The target is the phosphate regulon transcriptional regulatory protein PhoB from Helicobacter.

Target sequence: MIFVVDDENDLRELIQYTLSTKDLASKGFDNPLEMLNELNKLDSKDLPKLILLDVGLPQISGIDTLKKLKQKSHTRDIPVIMLTAKNSEIDKVNGLDGGADDYITKPFGVLELLARVNAVLRRNNALAADEYSFKEVVLNPKTHTVSVANEPVSLTFKEFELLELFLSKPNLVFTREQLLDSIWGSEFQTRTVDVHINTLRTKLGDTGKYIKTIRGVGYKVAE

Starting minibinder sequence: GEEEARDQVQDELNEVYLTPDPEERVRRLSEIIDRVTKAEEAREVRIRMAIMVAKDAVLDAFNAGEYRAAAKAYRLLQEAEGELQ

Modelled complex:
Amino acid sequence: MIFVVDDENDLRELIQYTLSTKDLASKGFDNPLEMLNELNKLDSKDLPKLILLDVGLPQISGIDTLKKLKQKSHTRDIPVIMLTAKNSEIDKVNGLDGGADDYITKPFGVLELLARVNAVLRRNNALAADEYSFKEVVLNPKTHTVSVANEPVSLTFKEFELLELFLSKPNLVFTREQLLDSIWGSEFQTRTVDVHINTLRTKLGDTGKYIKTIRGVGYKVAE
Amino acid sequence: GEEEARDQVQDELNEVYLTPDPEERVRRLSEIIDRVTKAEEAREVRIRMAIMVAKDAVLDAFNAGEYRAAAKAYRLLQEAEGELQ
């Protein structure tokens, strides 16, 4: 269970949705007092494994809330990631005894959120490689990042999944149907695969040439 | 028929994927969801296809820091999922 404390309803719901896509259960709070009251009612075994705590909360600030959490033996060991708008807020957090476990600067995206949550929870996917690479293309499944010649490349989630599959098994031909079933499902038609191959090739620049078309069959990554 | 209806929505959903602006993606997706929820042919299948694209729209917009568009996409996702209840 992860507690999410942010007074912006939309952002709180988006954080909770993002966590749910990775099977991370969460409970949202729009104010820190409700969250603190909930913690006081819970037995130690039922405490959240992580608190995502916005700094700019009304009534009691996230920094003051962090102080309260760290003062009590019941809650001081709960990991806390602060959601902050400014680097100056990070300095205030770092000045606290015990401090936060990590912080995320707004605006942040799905990938940064998940990477930092996983790092604090020490979640390891034993089946995921640390990195996949082919020539200048490097993909990290744990951080959900892609680079070409050490320059970051921004992919949509579907483009990332497609590239990850290719890089996990270089030189293997994937049929259009295999790609479709793995990423979209059988309700879609295979031309959706072709559309995403084209956008992926474009975003990879010169290295897009390594995504080979096997006419009448499908695609592979190869020299 | 049902194949033609799926073919048409597939092409429309591909245009949503090809739309780079998150707010425009949401607008196009909203129009598609409104039409498919009122349709008779392949209604449930087309709603499930739109749900997949809505899930991607939420995550892509959120990852780009476009919180307004992501929230709108999330409301569309919730509406479409409700149509299958």

All structures and effects on binding here are computed, not measured, and reflect how a structure prediction model judges the interface.

The first variant combines M52L and L59V in binder helix 3, and it scores far below the starting design. Originally, M52 lies against target K158 and F188, while L59 meets target Y17, V110 and F157. Both replacements remain hydrophobic but have less reach, which may loosen the packing. The variant cannot be placed reliably on the target, so this is only an inference.

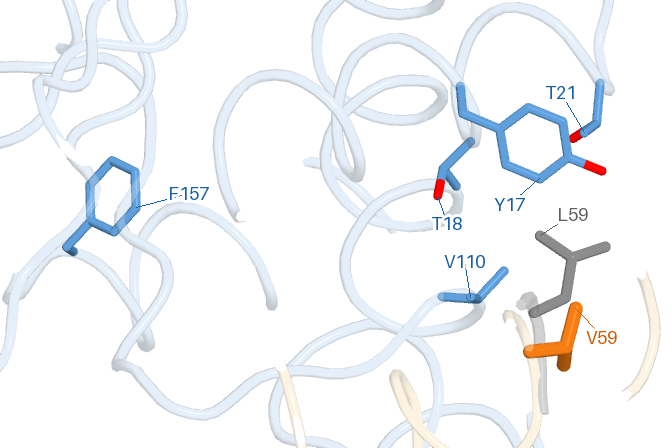
Binder substitution L59V near target Y17, V110 and F157, with the old side chain in gray, the new one in orange and target residues in blue. Throughout, dashed lines are the polar contacts of just the one model drawn; the text follows the consensus of the predictions, so the two can differ.

For D60E in helix 3 with A70I in helix 4, the predicted effect is strongly negative. In the parent sequence, D60 hydrogen-bonds to the backbone of target F157, and A70 sits against target L14. Isoleucine may be too bulky for a space that suits alanine, though there is no dependable model of this complex to show it.

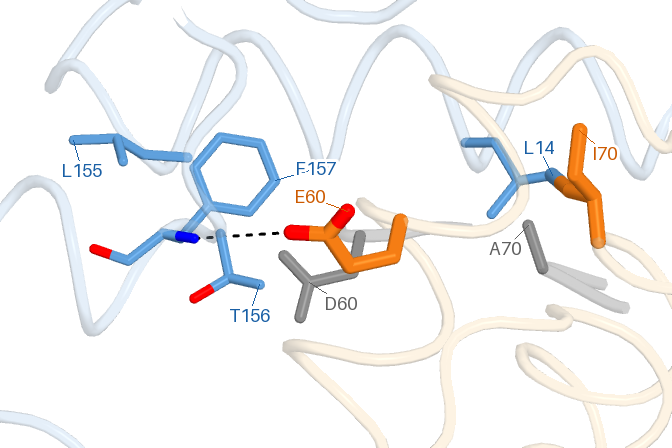
Binder substitutions D60E and A70I, with target L14, L155, T156 and F157.

D60N and A70L, at the same positions, are computed to be highly unfavorable, and the binding mode is again uncertain. Asparagine removes the charge beside the target F157 backbone, while leucine adds bulk facing target L14. Enlarging position 70 is common to both variants, which suggests crowding without proving it.

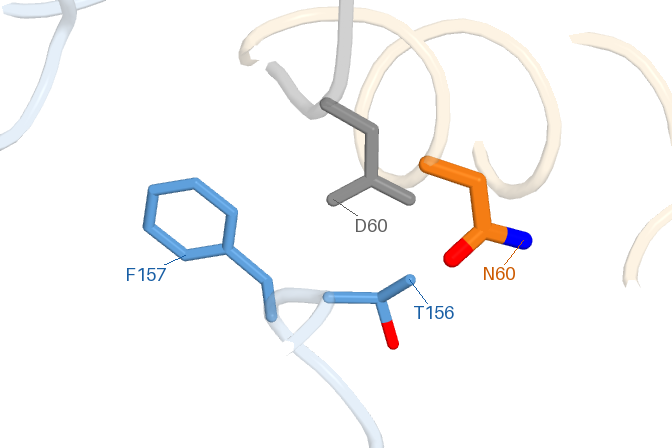
Binder substitution D60N, overlaid on the parent's pose beside target T156 and F157.

A variant carrying Y17L in helix 1 and Y74N in helix 4 scores below the parent sequence. Binder Y17 normally rests on target W184 and H196 and hydrogen-bonds to W184, while binder Y74 lies against the target's own Y17. The new contacts are unresolved, but giving up two aromatic rings plausibly costs packing surface.

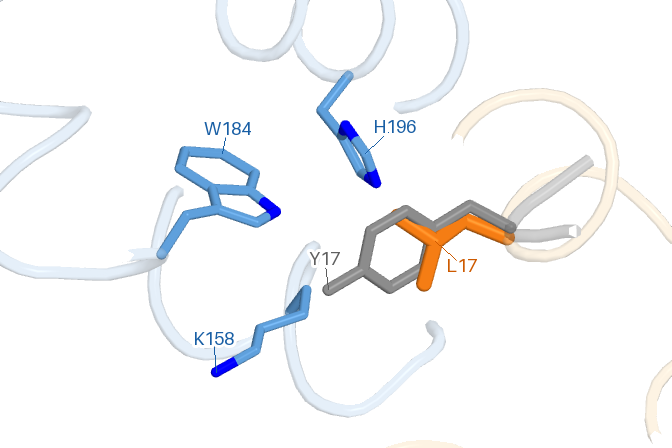
Binder substitution Y17L, with target K158, W184 and H196.

Q10E in helix 1 and G65R in the loop between helices 3 and 4 have a positive predicted effect. E10 keeps the glutamine's hydrogen bonds to target T192 and the Q189 backbone, and its charge adds a salt bridge to target R191. Where glycine only grazes target F108, R65 extends along P107, F108 and G109, hydrogen-bonds to the P107 backbone and pairs with E112. Elsewhere, binder L13 and Y74 gain packing, while binder Y17 loses its hydrogen bond. Either new charge pair could explain the gain, and both substitutions enter the parent sequence.

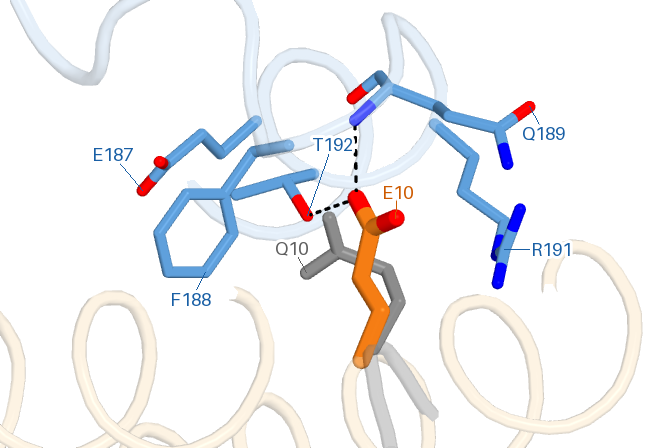
Binder substitution Q10E, with target F188, Q189, R191 and T192.

Combining Y17G in helix 1 with Y67A in helix 4 is computed to be very unfavorable. In the parent, binder Y17 touches target K158 and H196, and Y67 covers target L11 and P107 while hydrogen-bonding to the F108 backbone. No trustworthy pose emerges, but such small residues are unlikely to replace these contacts, and glycine may also destabilize the helix.

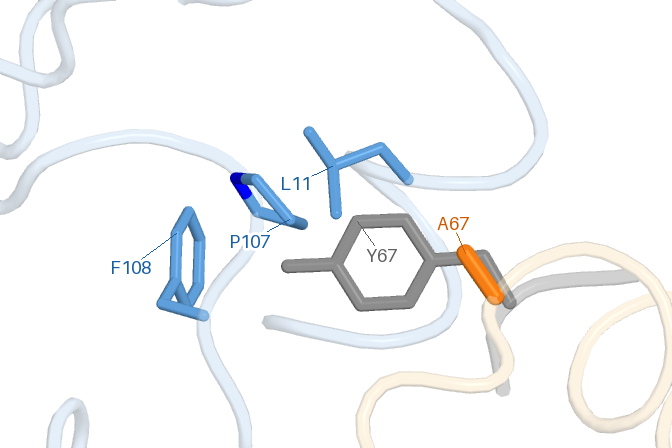
Binder substitution Y67A, with target L11, P107 and F108.

With N63L in helix 3 and R65Y in the adjoining loop, the predicted effect is negative. Both new residues keep their packing partners. However, leucine cannot make the asparagine's hydrogen bonds to the backbone of target V110 and L111, and tyrosine loses both the bond to target P107 and the salt bridge to E112. Packing alone seems a poor substitute for polar interactions on this patch.

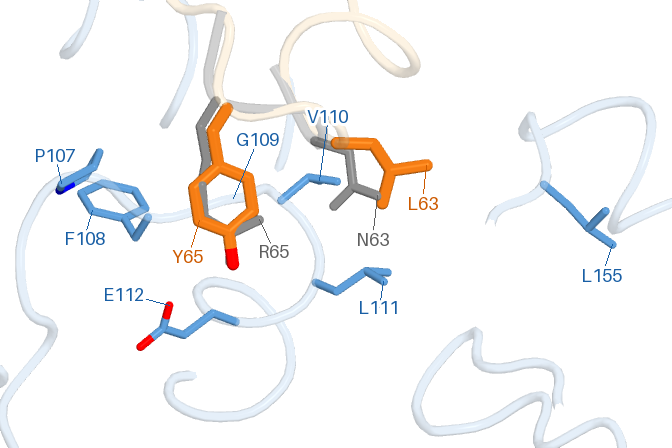
Binder substitutions N63L and R65Y, with the target segment from P107 to E112.

The pairing of N14L in helix 1 and D60E in helix 3 scores above the parent sequence. Binder L14 gives up a hydrogen bond to target T192 but stays against T192 and V195, whose methyl groups may suit a nonpolar neighbor. E60 retains the bond to the target F157 backbone and now packs against that residue as well as T156. Their separate contributions are unknown, but the presence of D60E here makes A70I the likelier cause of the earlier drop. Both substitutions are carried forward.

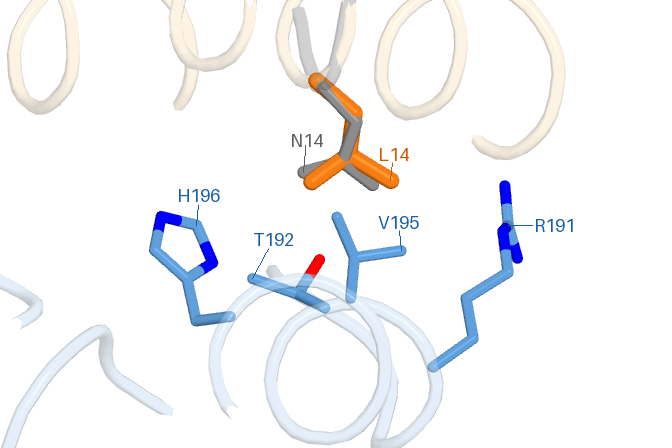
Binder substitution N14L, with target R191, T192, V195 and H196.

V45I and V58T, both in helix 3, are computed to be neutral. Position 45 still touches target E187, and threonine, similar in shape to valine, still meets target Y17. The parent sequence is retained.

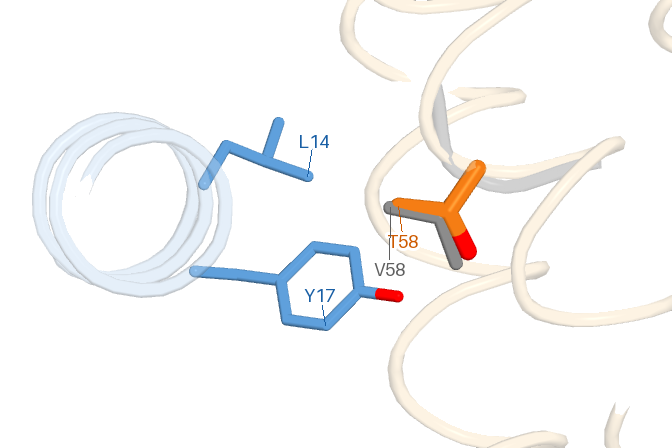
Binder substitution V58T, with target L14 and Y17.

Introducing R6G in helix 1 and L59F in helix 3 leaves the variant about level with the parent. Glycine loses the hydrogen bond to the target E187 backbone, and binder R48 loses its salt bridge to that residue. F59 keeps the leucine's partners and reaches target T18, but binder F62 lets go of I15 and T18. Gains and losses may cancel, or each may matter little. Neither substitution is kept.

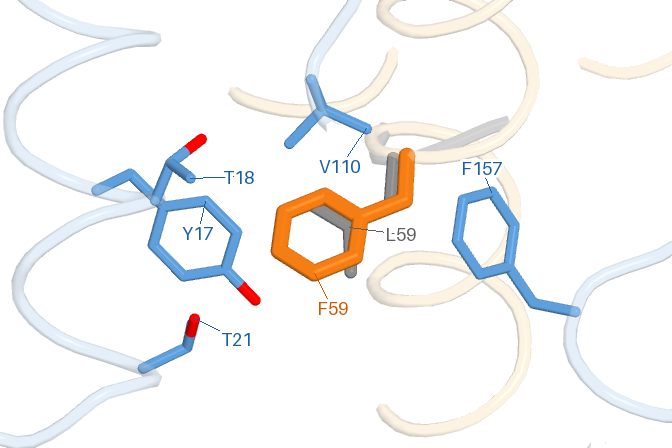
Binder substitution L59F, with target Y17, T18, T21, V110 and F157.

V45I returns alongside I51V in helix 3, and the predicted effect is negligible. I45 meets target E187 just as valine does, and position 51 has no consistent target partner in either form. The parent stays unchanged.

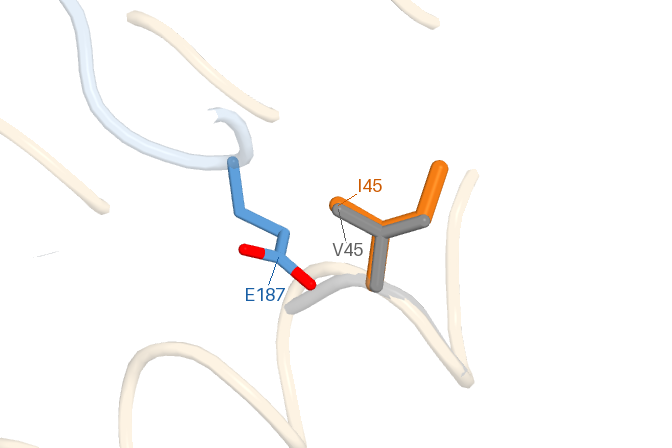
Binder substitution V45I beside target E187.

In helix 4, R75H with E79R scores about the same as the parent sequence and is not adopted. Histidine replaces the salt bridge to target D10 with a hydrogen bond, which may be an adequate exchange. Position 79 makes no lasting target contact with either charge.

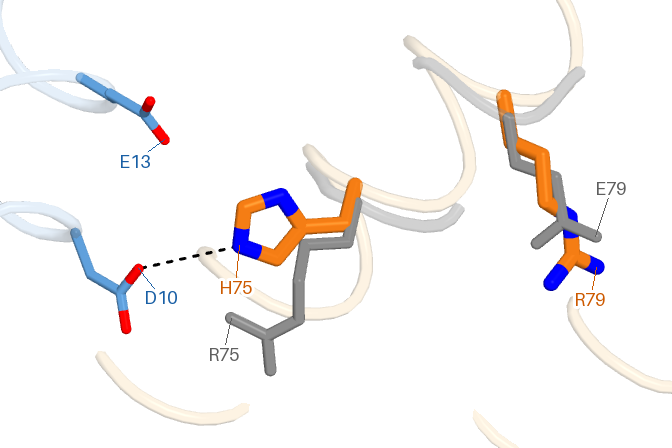
Binder substitutions R75H and E79R, with target D10 and E13.

The helix 3 substitutions I47L and I51V have a neutral predicted effect, so the parent stands. Neither position engages the target consistently before or after, which probably explains why these conservative swaps make little difference.

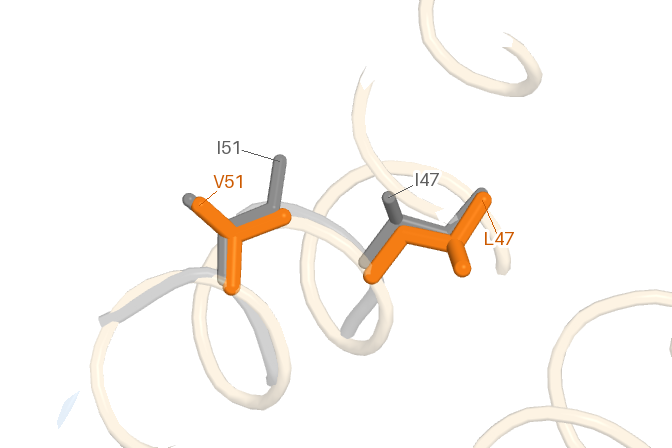
Binder substitutions I47L and I51V, with no target residue near enough to draw.

E60M in helix 3 together with Y67W in helix 4 scores far below the parent sequence. Methionine still touches target T156 but loses both the packing and the backbone hydrogen bond at F157. Tryptophan preserves the tyrosine's contacts and adds target K106. Loss of the carboxylate at position 60 is the more evident explanation, although the larger ring could contribute, and binder R6 also loses its bond to target E187.

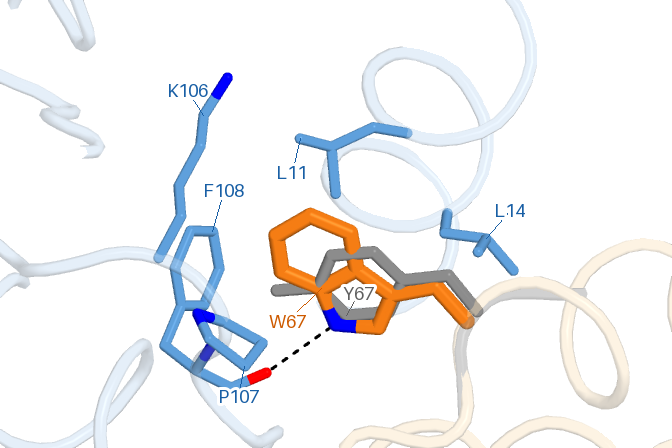
Binder substitution Y67W, with target L11, K106, P107 and F108.

D56W in helix 3 with Y74F in helix 4 is computed to be strongly unfavorable. D56 forms a salt bridge with target K158, whereas tryptophan lies against target W184, F188 and H196. Binder Y17 shifts off W184, and binder V45 and R48 lose their interactions with target E187. Since F74 keeps the tyrosine's packing on target E13 and Y17, the lost charge and added bulk at position 56 are the likelier causes.

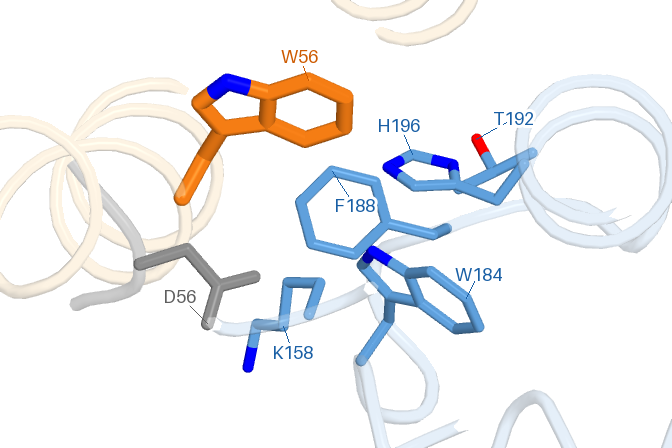
Binder substitution D56W, with target K158, W184, F188 and H196.

The best design overall carries Q10E, N14L, D60E and G65R. It scores far above the starting design, and its interface is predicted with confidence.

Final sequence: GEEEARDQVEDELLEVYLTPDPEERVRRLSEIIDRVTKAEEAREVRIRMAIMVAKDAVLEAFNAREYRAAAKAYRLLQEAEGELQ

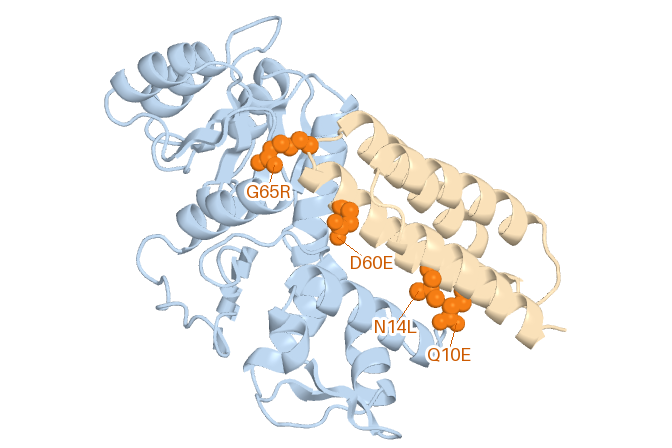
The final complex, with the target in pale blue, the binder in pale orange and side chains that differ from the start as orange spheres.

Against this target, the predictions favor matched charges and backbone hydrogen bonds around hydrophobic packing. Acidic binder residues 7, 10 and 11 surround target R191, D56 pairs with target K158, and R65 reaches target E112. Binder E60 and N63 supply polar groups for the target backbone at F157, V110 and L111. For packing, the favored design places leucine at 14 against target V195, methionines at 49 and 52 against target F188, and a large hydrophobic residue at 59. It also has aromatic rings at 17, 62, 67 and 74, with F62 nestled among target L11, L14, I15 and F108.

Because substitutions come in pairs and some of these positions are never varied, individual roles remain inferences. Conservative changes at binder positions 45, 47, 51 and 58 appear tolerated but offer no computed gain. The predictions argue against enlarging A70, shortening M52 and L59 together, replacing the interface tyrosines with smaller nonaromatic residues, or trading the polar side chains at 56, 60, 63 and 65 for ones that only pack.